Side-chain swaps in a minibinder against a HEAT repeat domain-containing protein

The target is a HEAT repeat domain-containing protein from a Betaproteobacteria bacterium.

Target sequence: MESEETLRWPTNLDRPAIEQRIAQARAIAEKNGWQELVPLLSGLEGKPAAEIAKKVMAALDWLQTQPEQRQFALQLQMVALNLKNLKK

Starting binder sequence: SSALELILKFFHKRQRKYLKDLVNDDEEEDDEEDEIAKAMVEFRAEMREEMEDEDEDVDLDVVLERFRERFKGREDIFEKFVSALFEFLRAN

Predicted complex (target, then binder):
């Protein structure tokens, strides 16, 4: 059984998949007590791409100052690559 | 202080620009910028897996060789990446 070649880092996620990844990131931030991130990643379902991009950009700016959270920042950077898919 | 810190700052600045274009413009950028952005995230993911020590540094020549291989057959994209990186390094 052979599977199709898949992207190492998906760049074609649709809106539900993007929102699920953001919700997962928010849950991780809540569990770890990262209070600067929780409001930025909250309430984004159904929002315009520009608003989501603004919040993700602010989250990544904060994460740039947090070297111990580089693995988590990478996951959010992957989500950021997909945000242009939210445009209609 | 290190080459790694500068490269990560460069990647962050490029991703910020990518997101800011999305916030302001809503226009589709060319596919060369998309490929550079993807390659930067891939490189960062590979570095995190390969580096056991947070204090490890990276050689700029290793970075350039990694991106040359990533863009093999697309030297125009590689040259665009190199030009942007060296412009950033001159400013910092």
């Amino acid at each position: 059984m052979e599977s199709e070649e898949t992207l190492r880092w998906p760049t074609n996620l649709d809106r539900p998949a993007i929102e699920q990844r953001i919700a997962q990131a928010r849950a991780i931030a809540e569990k770890n007590g990262w209070q600067e991130l929780v409001p930025l990643l909250s309430g984004l379902e159904g929002k315009p791409a520009a608003e989501i991009a603004k919040k993700v950009m602010a989250a990544l700016d904060w994460l740039q100052t947090q070297p111990e959270q580089r693995q988590f920042a990478l996951q959010l950077q992957m989500v950021a690559l997909n945000l242009k898919n939210l445009k209609k | 202080s290190s080459a790694l810190e500068l490269i990560l700052k460069f990647f962050h600045k490029r991703q910020r620009k990518y997101l800011k274009d999305l916030v302001n413009d809503d226009e589709e950028e060319d596919d060369e910028e998309d490929e550079i952005a993807k390659a930067m995230v891939e490189f960062r993911a590979e570095m995190r897996e390969e580096m056991e020590d947070e204090d490890e540094d990276v050689d700029l020549d290793v970075v350039l060789e990694r991106f040359r291989e990533r863009f093999k057959g697309r030297e125009d994209i590689f040259e665009k990446f190199v030009s942007a990186l060296f412009e950033f390094l001159r400013a910092n």

All structures here are computed rather than measured, so every effect on binding is a prediction.

Variant 1, R16Y/L22E, alters the binder's first helix. Arg16 lies against target Met57 and forms a salt bridge with Asp61, while binder Leu22 rests among target Ala53, Leu83, Lys84 and Lys87. The variant scores far below the starting design, which remains the incumbent. No reliable bound arrangement emerges. Either breaking the salt bridge or placing a charge in a partly nonpolar site could be responsible.

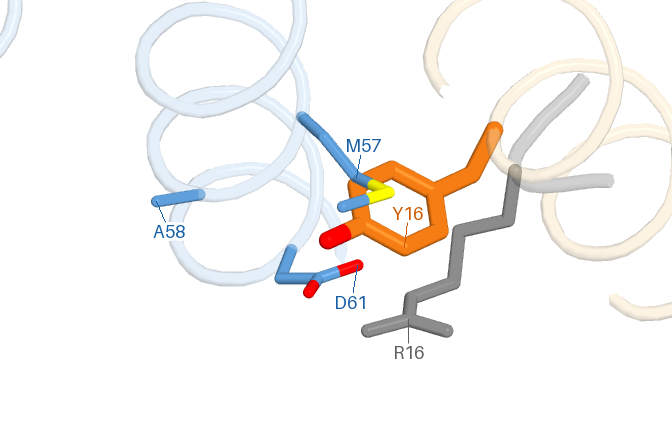
R16Y laid onto the earlier pose near target Met57, Ala58 and Asp61, with the old side chain gray, the new one orange and target residues blue. Dashes in these pictures mark polar contacts in a single prediction; the discussion ignores those that don't recur across predictions.

Variant 2 is H12K/K38M. Binder His12 hydrogen-bonds to target Asp61 and touches Leu60 and Gln64; Lys38, on the binder's second helix, meets target Thr11. The modelled interface deteriorates. Met38 reaches target Trp9, Thr11 and Leu81, but binder Lys12 only grazes target Gln64. A flexible lysine may be a poor substitute for the compact, hydrogen-bonding histidine ring.

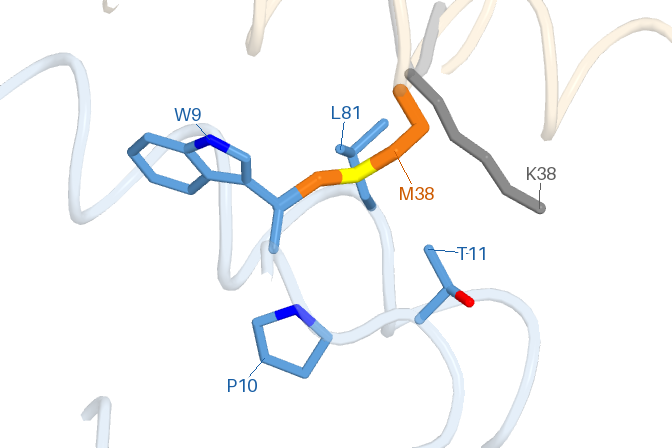
K38M with target Trp9, Pro10, Thr11 and Leu81.

In variant 3, Y18F/A37F, the swaps replace a first-helix tyrosine that hydrogen-bonds to the backbone of target Leu81 and a second-helix alanine that scarcely reaches the same residue. It ranks higher and becomes the incumbent. Phe18 lies against target Lys84, and binder Phe37 covers target Ala80 and Leu81. Burying this nonpolar patch plausibly outweighs the hydrogen bonds lost, including some to target Gln77, although neither swap can be credited alone.

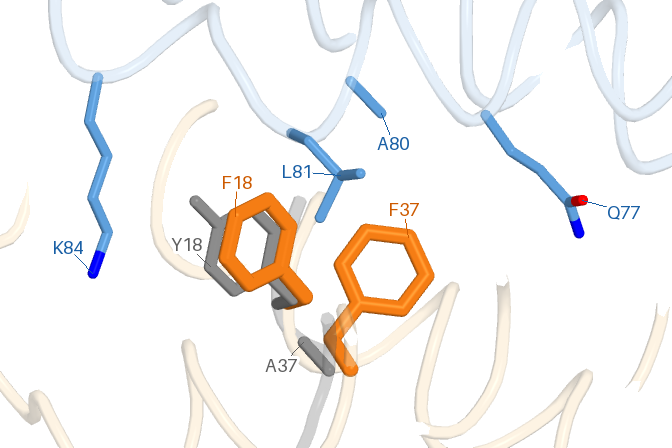
Y18F/A37F with target Gln77, Ala80, Leu81 and Lys84.

Variant 4 carries V23I/R44Q. Val23, in the binder's first helix, contacts target Ala53 and Lys54, while Arg44, in its second, now only brushes target Gln77. The modelled interface improves, and both swaps are kept. Ile23 extends to target Met57, whereas binder Gln44 just skims target Leu74 and Gln77. The gain may reflect fuller nonpolar packing, removal of a positive charge that initially lay near target Arg70, or both.

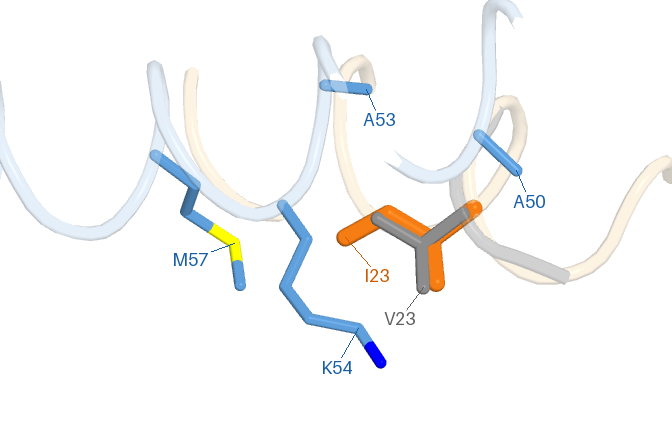
V23I beside target Ala50, Ala53, Lys54 and Met57.

Variant 5, E28K/V41I, changes a loop glutamate with no lasting target contact and a second-helix valine seated against target Trp9, Gln77 and Leu81. It scores above the incumbent and replaces it. Binder Ile41 keeps the same partners, perhaps filling the space more snugly, and binder Lys28 still finds no steady partner. Target Lys87 gains a salt bridge to binder Glu27 and a hydrogen bond to the binder backbone at Leu22, so an indirect effect of the loop swap is also possible.

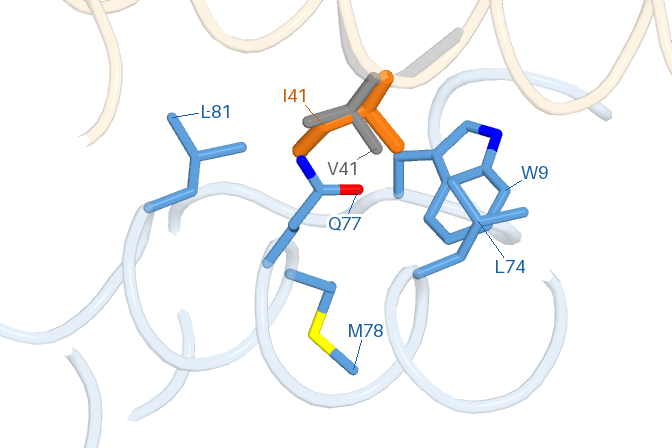
V41I among target Trp9, Leu74, Gln77, Met78 and Leu81.

Variant 6 is Q15N/R48F. Gln15, in the binder's first helix, touches target Leu60 and hydrogen-bonds to Gln77; Arg48, in its second, leans on target Gln71. The ranking is essentially unchanged, and the incumbent stays. Binder Asn15 keeps the hydrogen bond but leaves target Leu60, while binder Phe48 spreads over target Arg70, Gln71 and Leu74. Packing gained and lost may roughly cancel.

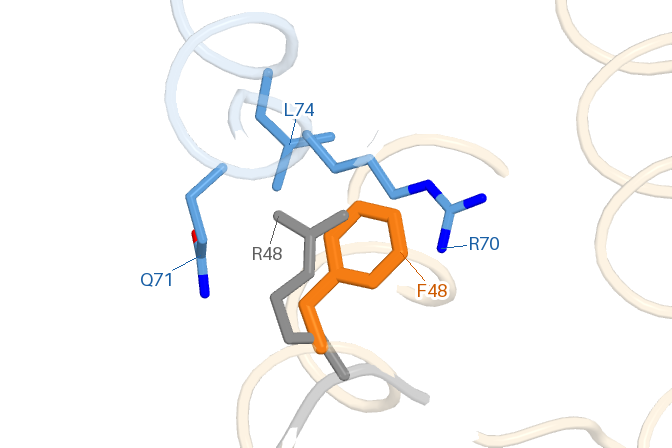
R48F with target Arg70, Gln71 and Leu74.

Variant 7, F18N/L19K, replaces neighbors in the binder's first helix: Phe18, now against target Leu81, and Leu19, against target Ala53, Met57 and Ala80. It ranks far lower. The binder docks differently, and neither new residue holds a consistent contact. These nonpolar target side chains probably need hydrophobic partners, since they offer polar groups nothing in exchange for shedding water.

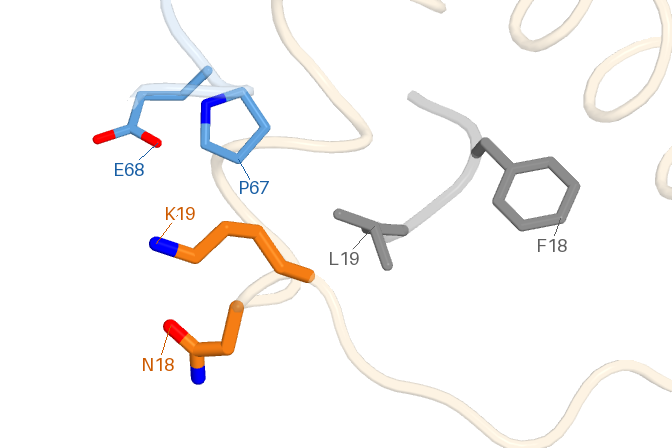
F18N/L19K, with the old binder laid onto the new pose and target Pro67 and Glu68 drawn.

Variant 8 introduces E42L/R66K. Glu42, in the binder's second helix, sits near the similarly charged target Glu5, and Arg66, in its third, makes no regular target contact. The modelled interface deteriorates sharply. Leu42 picks up target Trp9, while the salt bridge from binder Glu27 to target Lys87 disappears. The local change looks favorable, so the contacts do not readily explain the drop.

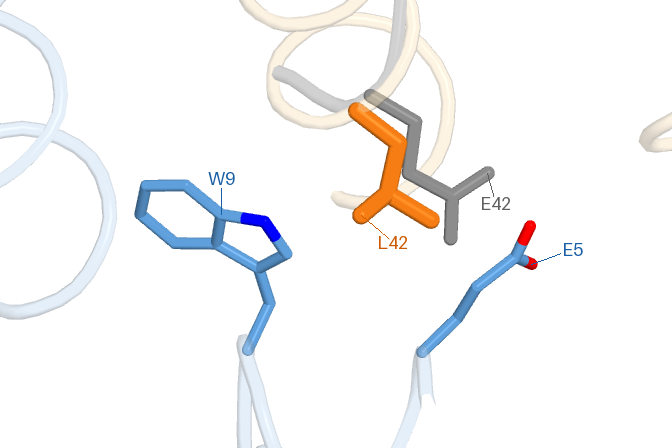
E42L near target Glu5 and Trp9.

Variant 9, D34E/I41L, falls within the binder's second helix. Asp34 forms a salt bridge with target Lys84, and binder Ile41 contacts target Trp9, Gln77 and Leu81. It scores about level with the incumbent and is not adopted. Binder Glu34 preserves the bridge and adds a hydrogen bond to target Thr11; binder Leu41 trades target Leu81 for Leu74 and Met78. Both sites seem to tolerate a change of shape that conserves their chemistry.

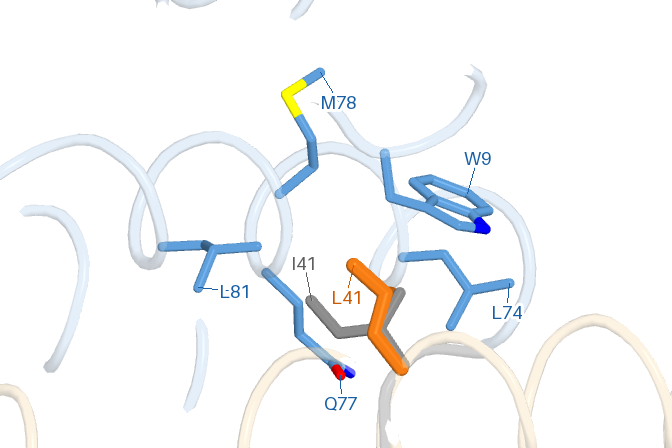
I41L among target Trp9, Leu74, Gln77, Met78 and Leu81.

In variant 10, I23D/D34Q, the swaps replace the isoleucine against target Ala53 and Lys54 and the aspartate paired with target Lys84. The result ranks far below the incumbent. Asp23 barely reaches target Ala50, and binder Gln34 hydrogen-bonds to target Asn85 in place of the salt bridge. Lost nonpolar packing and lost charge pairing may both contribute.

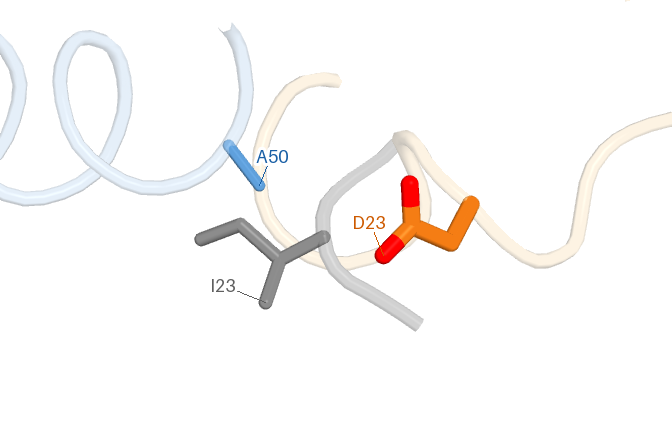
I23D near target Ala50, with the old binder laid onto the new pose.

Variant 11 is L19V/R48T. Binder Leu19 spans target Ala53, Met57 and Ala80, and binder Arg48 touches target Gln71. This pair scores far below the incumbent. Thr48 retains its target contact, but binder Val19 no longer meets target Ala80, and packing by binder Gln15, Lys20 and Leu22 recedes. Valine may be too short to seat the first helix, though its effect is not isolated.

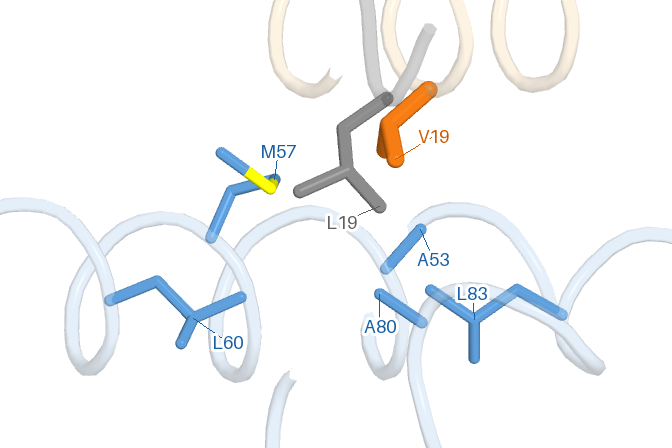
L19V with target Ala53, Met57, Leu60, Ala80 and Leu83.

Variant 12 carries L8F/K38Q. Leu8, in the binder's first helix, lightly touches target Gln64 and Arg70; binder Lys38 lies along target Trp9 and Leu81 and hydrogen-bonds to the tryptophan's backbone. A large deterioration of the modelled interface follows. Phe8 settles on target Arg70, and binder Gln38 keeps the hydrogen bond but loses the tryptophan packing. Lysine's long hydrocarbon stem may matter, or the new ring may shift the first helix.

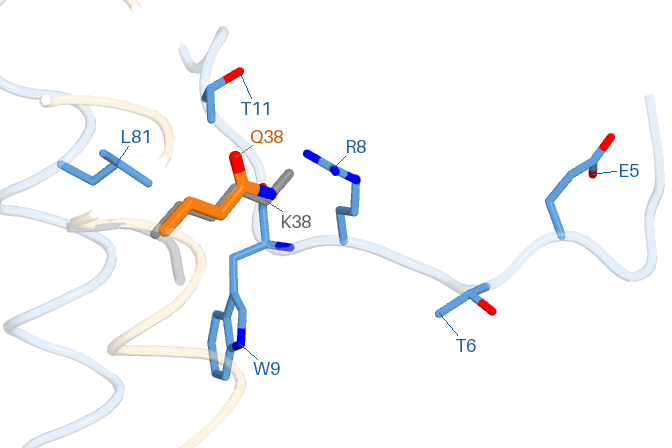
K38Q with target Glu5, Thr6, Arg8, Trp9, Thr11 and Leu81.

Variant 13, E46I/E49Y, exchanges acidic residues in the binder's second helix: Glu46, close to target Glu5, and Glu49, in a salt bridge with target Arg8. It ranks much lower. Both new side chains meet target Leu7, the isoleucine only marginally. Relief of like-charge repulsion apparently fails to make up for the lost bridge and for contacts disturbed elsewhere.

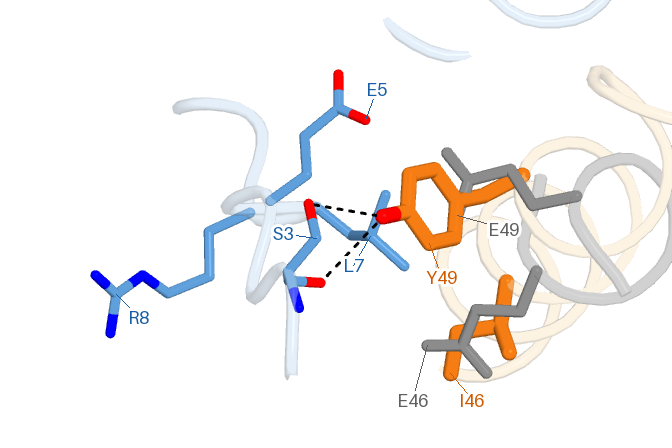
E46I/E49Y near target Ser3, Glu5, Leu7 and Arg8.

Variant 14 is L8F/Q44M. Binder Leu8 skirts target Gln64 and Arg70, and binder Gln44 rests on target Leu74. The modelled interface deteriorates greatly. Both new residues contact target Leu74, and the phenylalanine also meets target Arg70, but binder His12 loses its hydrogen bond to target Gln64. The added contacts do not explain the result. Both variants containing L8F fare badly, which casts suspicion on that swap without isolating it.

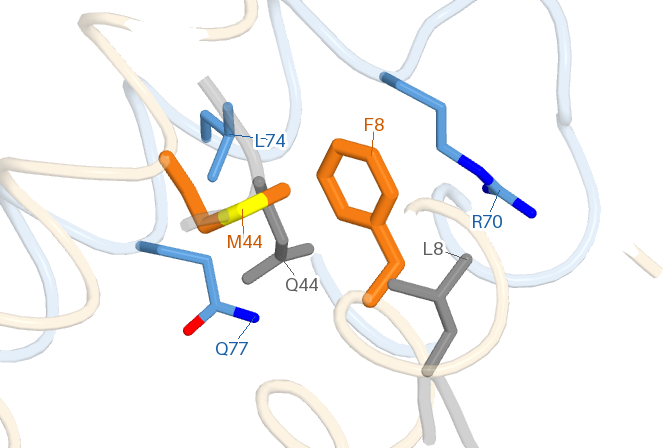
L8F/Q44M with target Arg70, Leu74 and Gln77.

In variant 15, D25T/F37E, the affected residues are a loop aspartate salt-bridged to target Lys87 and the phenylalanine covering target Gln77, Ala80 and Leu81. The variant scores far below the incumbent. Thr25 holds target Lys87 only through a backbone hydrogen bond, binder Glu27 also loses its bridge, and binder Glu37 hardly touches target Leu81. Uncovering the nonpolar patch and unpairing the lysine are both plausible costs.

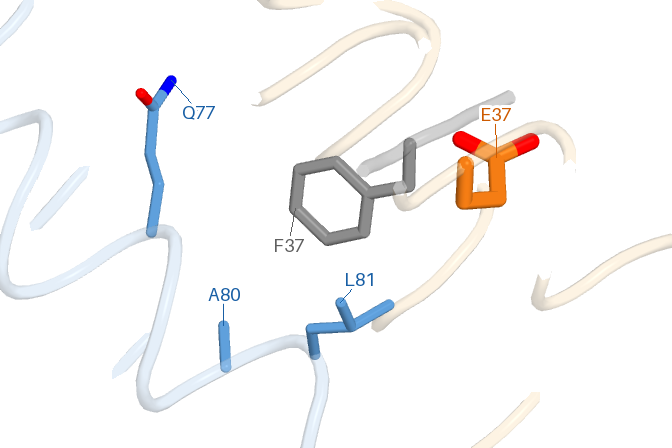
F37E beside target Gln77, Ala80 and Leu81.

Variant 16, D34N/Q44M, changes the acidic partner of target Lys84 and the glutamine on target Leu74. Its rank is far lower. Binder Met44 maintains the leucine contact, but binder Asn34 merely brushes the lysine, and binder Gln15 loses its hydrogen bond to target Gln77. Asparagine is nearly the shape of aspartate, which suggests that charge matters at position 34, although Q44M may share the blame.

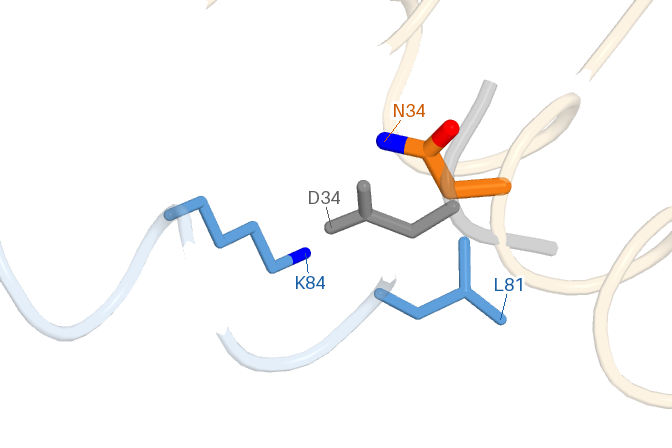
D34N with target Leu81 and Lys84.

Variant 17 introduces I23M/E49F. Binder Ile23 sits against target Ala53 and Lys54, and binder Glu49 pairs with target Arg8. It scores below the incumbent. Met23 keeps its target partners and adds Met57, while binder Phe49 finds no stable contact. As in variant 13, the missing salt bridge is a likely cost.

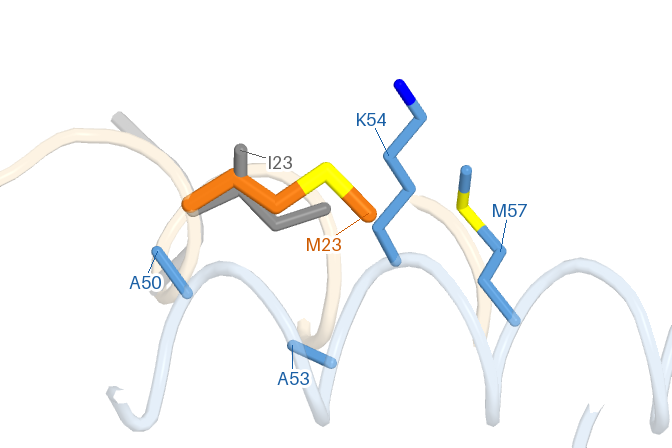
I23M beside target Ala50, Ala53, Lys54 and Met57.

Variant 18, K20Q/L22D, lies in the binder's first helix. Lys20 touches target Met57, and binder Leu22 nestles among target Ala49, Leu83, Lys84 and Lys87. It ranks far lower, and the complex cannot be modelled with confidence. This echoes variant 1, which also puts an acid at position 22. Despite the nearby lysines, the site probably calls for a nonpolar group against their hydrocarbon stems.

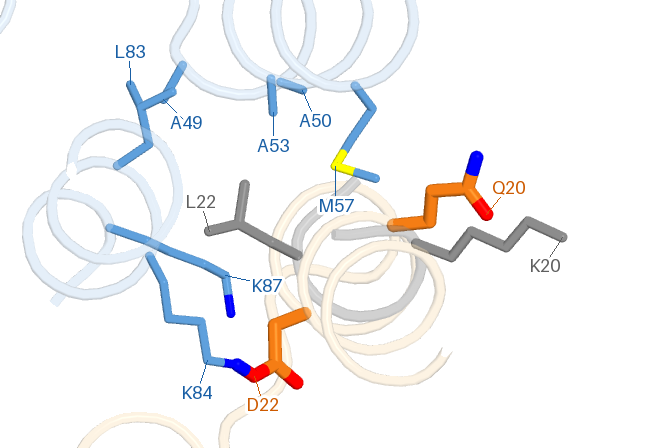
K20Q/L22D with target Ala49, Ala50, Ala53, Met57, Leu83, Lys84 and Lys87.

Variant 19 is F18Y/Q44N. Binder Phe18 contacts target Leu81, and binder Gln44 contacts target Leu74. The modelled interface deteriorates steeply. Binder Asn44 keeps its partner, the restored tyrosine moves to target Lys84, and the bridge from binder Glu27 to target Lys87 is lost. The hydroxyl may suit the leucine surface poorly, but these modest shifts leave the size of the drop unexplained.

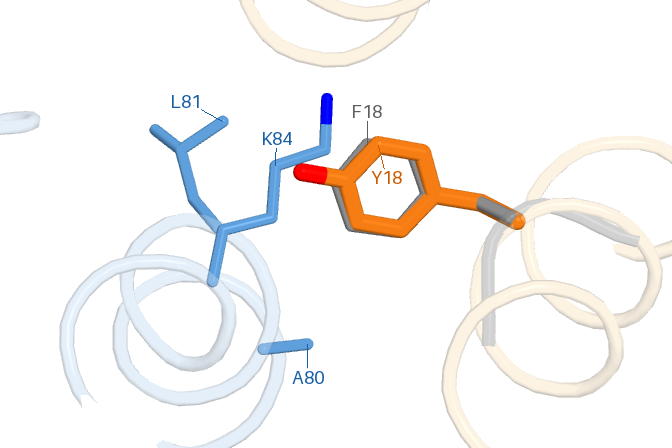
F18Y near target Ala80, Leu81 and Lys84.

The best design overall is variant 5, which carries Y18F/V23I/E28K/A37F/V41I/R44Q. It ranks far higher than the starting design, and its interface is predicted with confidence.

Final binder sequence: SSALELILKFFHKRQRKFLKDLINDDEKEDDEEDEIFKAMIEFQAEMREEMEDEDEDVDLDVVLERFRERFKGREDIFEKFVSALFEFLRAN

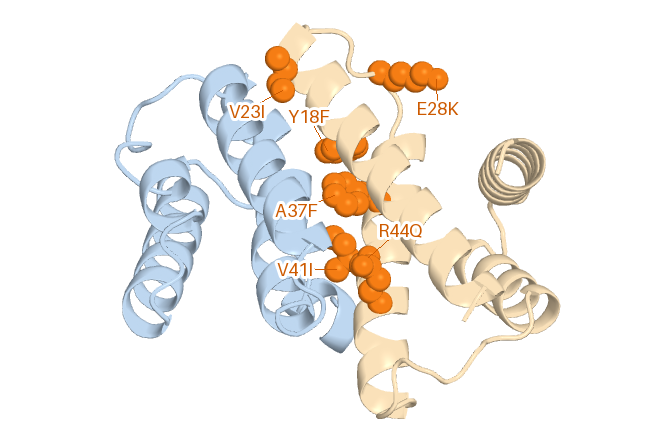
The whole final complex, with the target pale blue, the binder pale orange and the side chains that differ from the start as orange spheres.

The predictions favor a binder that presents a hydrophobic face along two helices, although the paired swaps make each position's role an inference. On the first helix, they favor leucine at 19 against target Ala53, Met57 and Ala80, leucine at 22 against target Leu83 and the lysine stems, and isoleucine at 23. Phenylalanines at 18 and 37 and isoleucine at 41 gather around target Leu81, with leucine apparently also acceptable at 41.

Around that face, the favored partners are polar: histidine at 12 for target Asp61 and Gln64, an amide at 15 for target Gln77, arginine at 16 for target Asp61, lysine at 38 along target Trp9 and glutamine at 44 beside target Leu74. Acids suit positions 25 and 27 for target Lys87, 34 for target Lys84 and 49 for target Arg8. The predictions disfavor charges at 19, 22, 23 or 37, a shorter side chain at 19 and loss of the acid at 34 or 49. They also give no support to adding hydrophobic bulk at 8, 42, 44 or 46, even where it creates new contacts.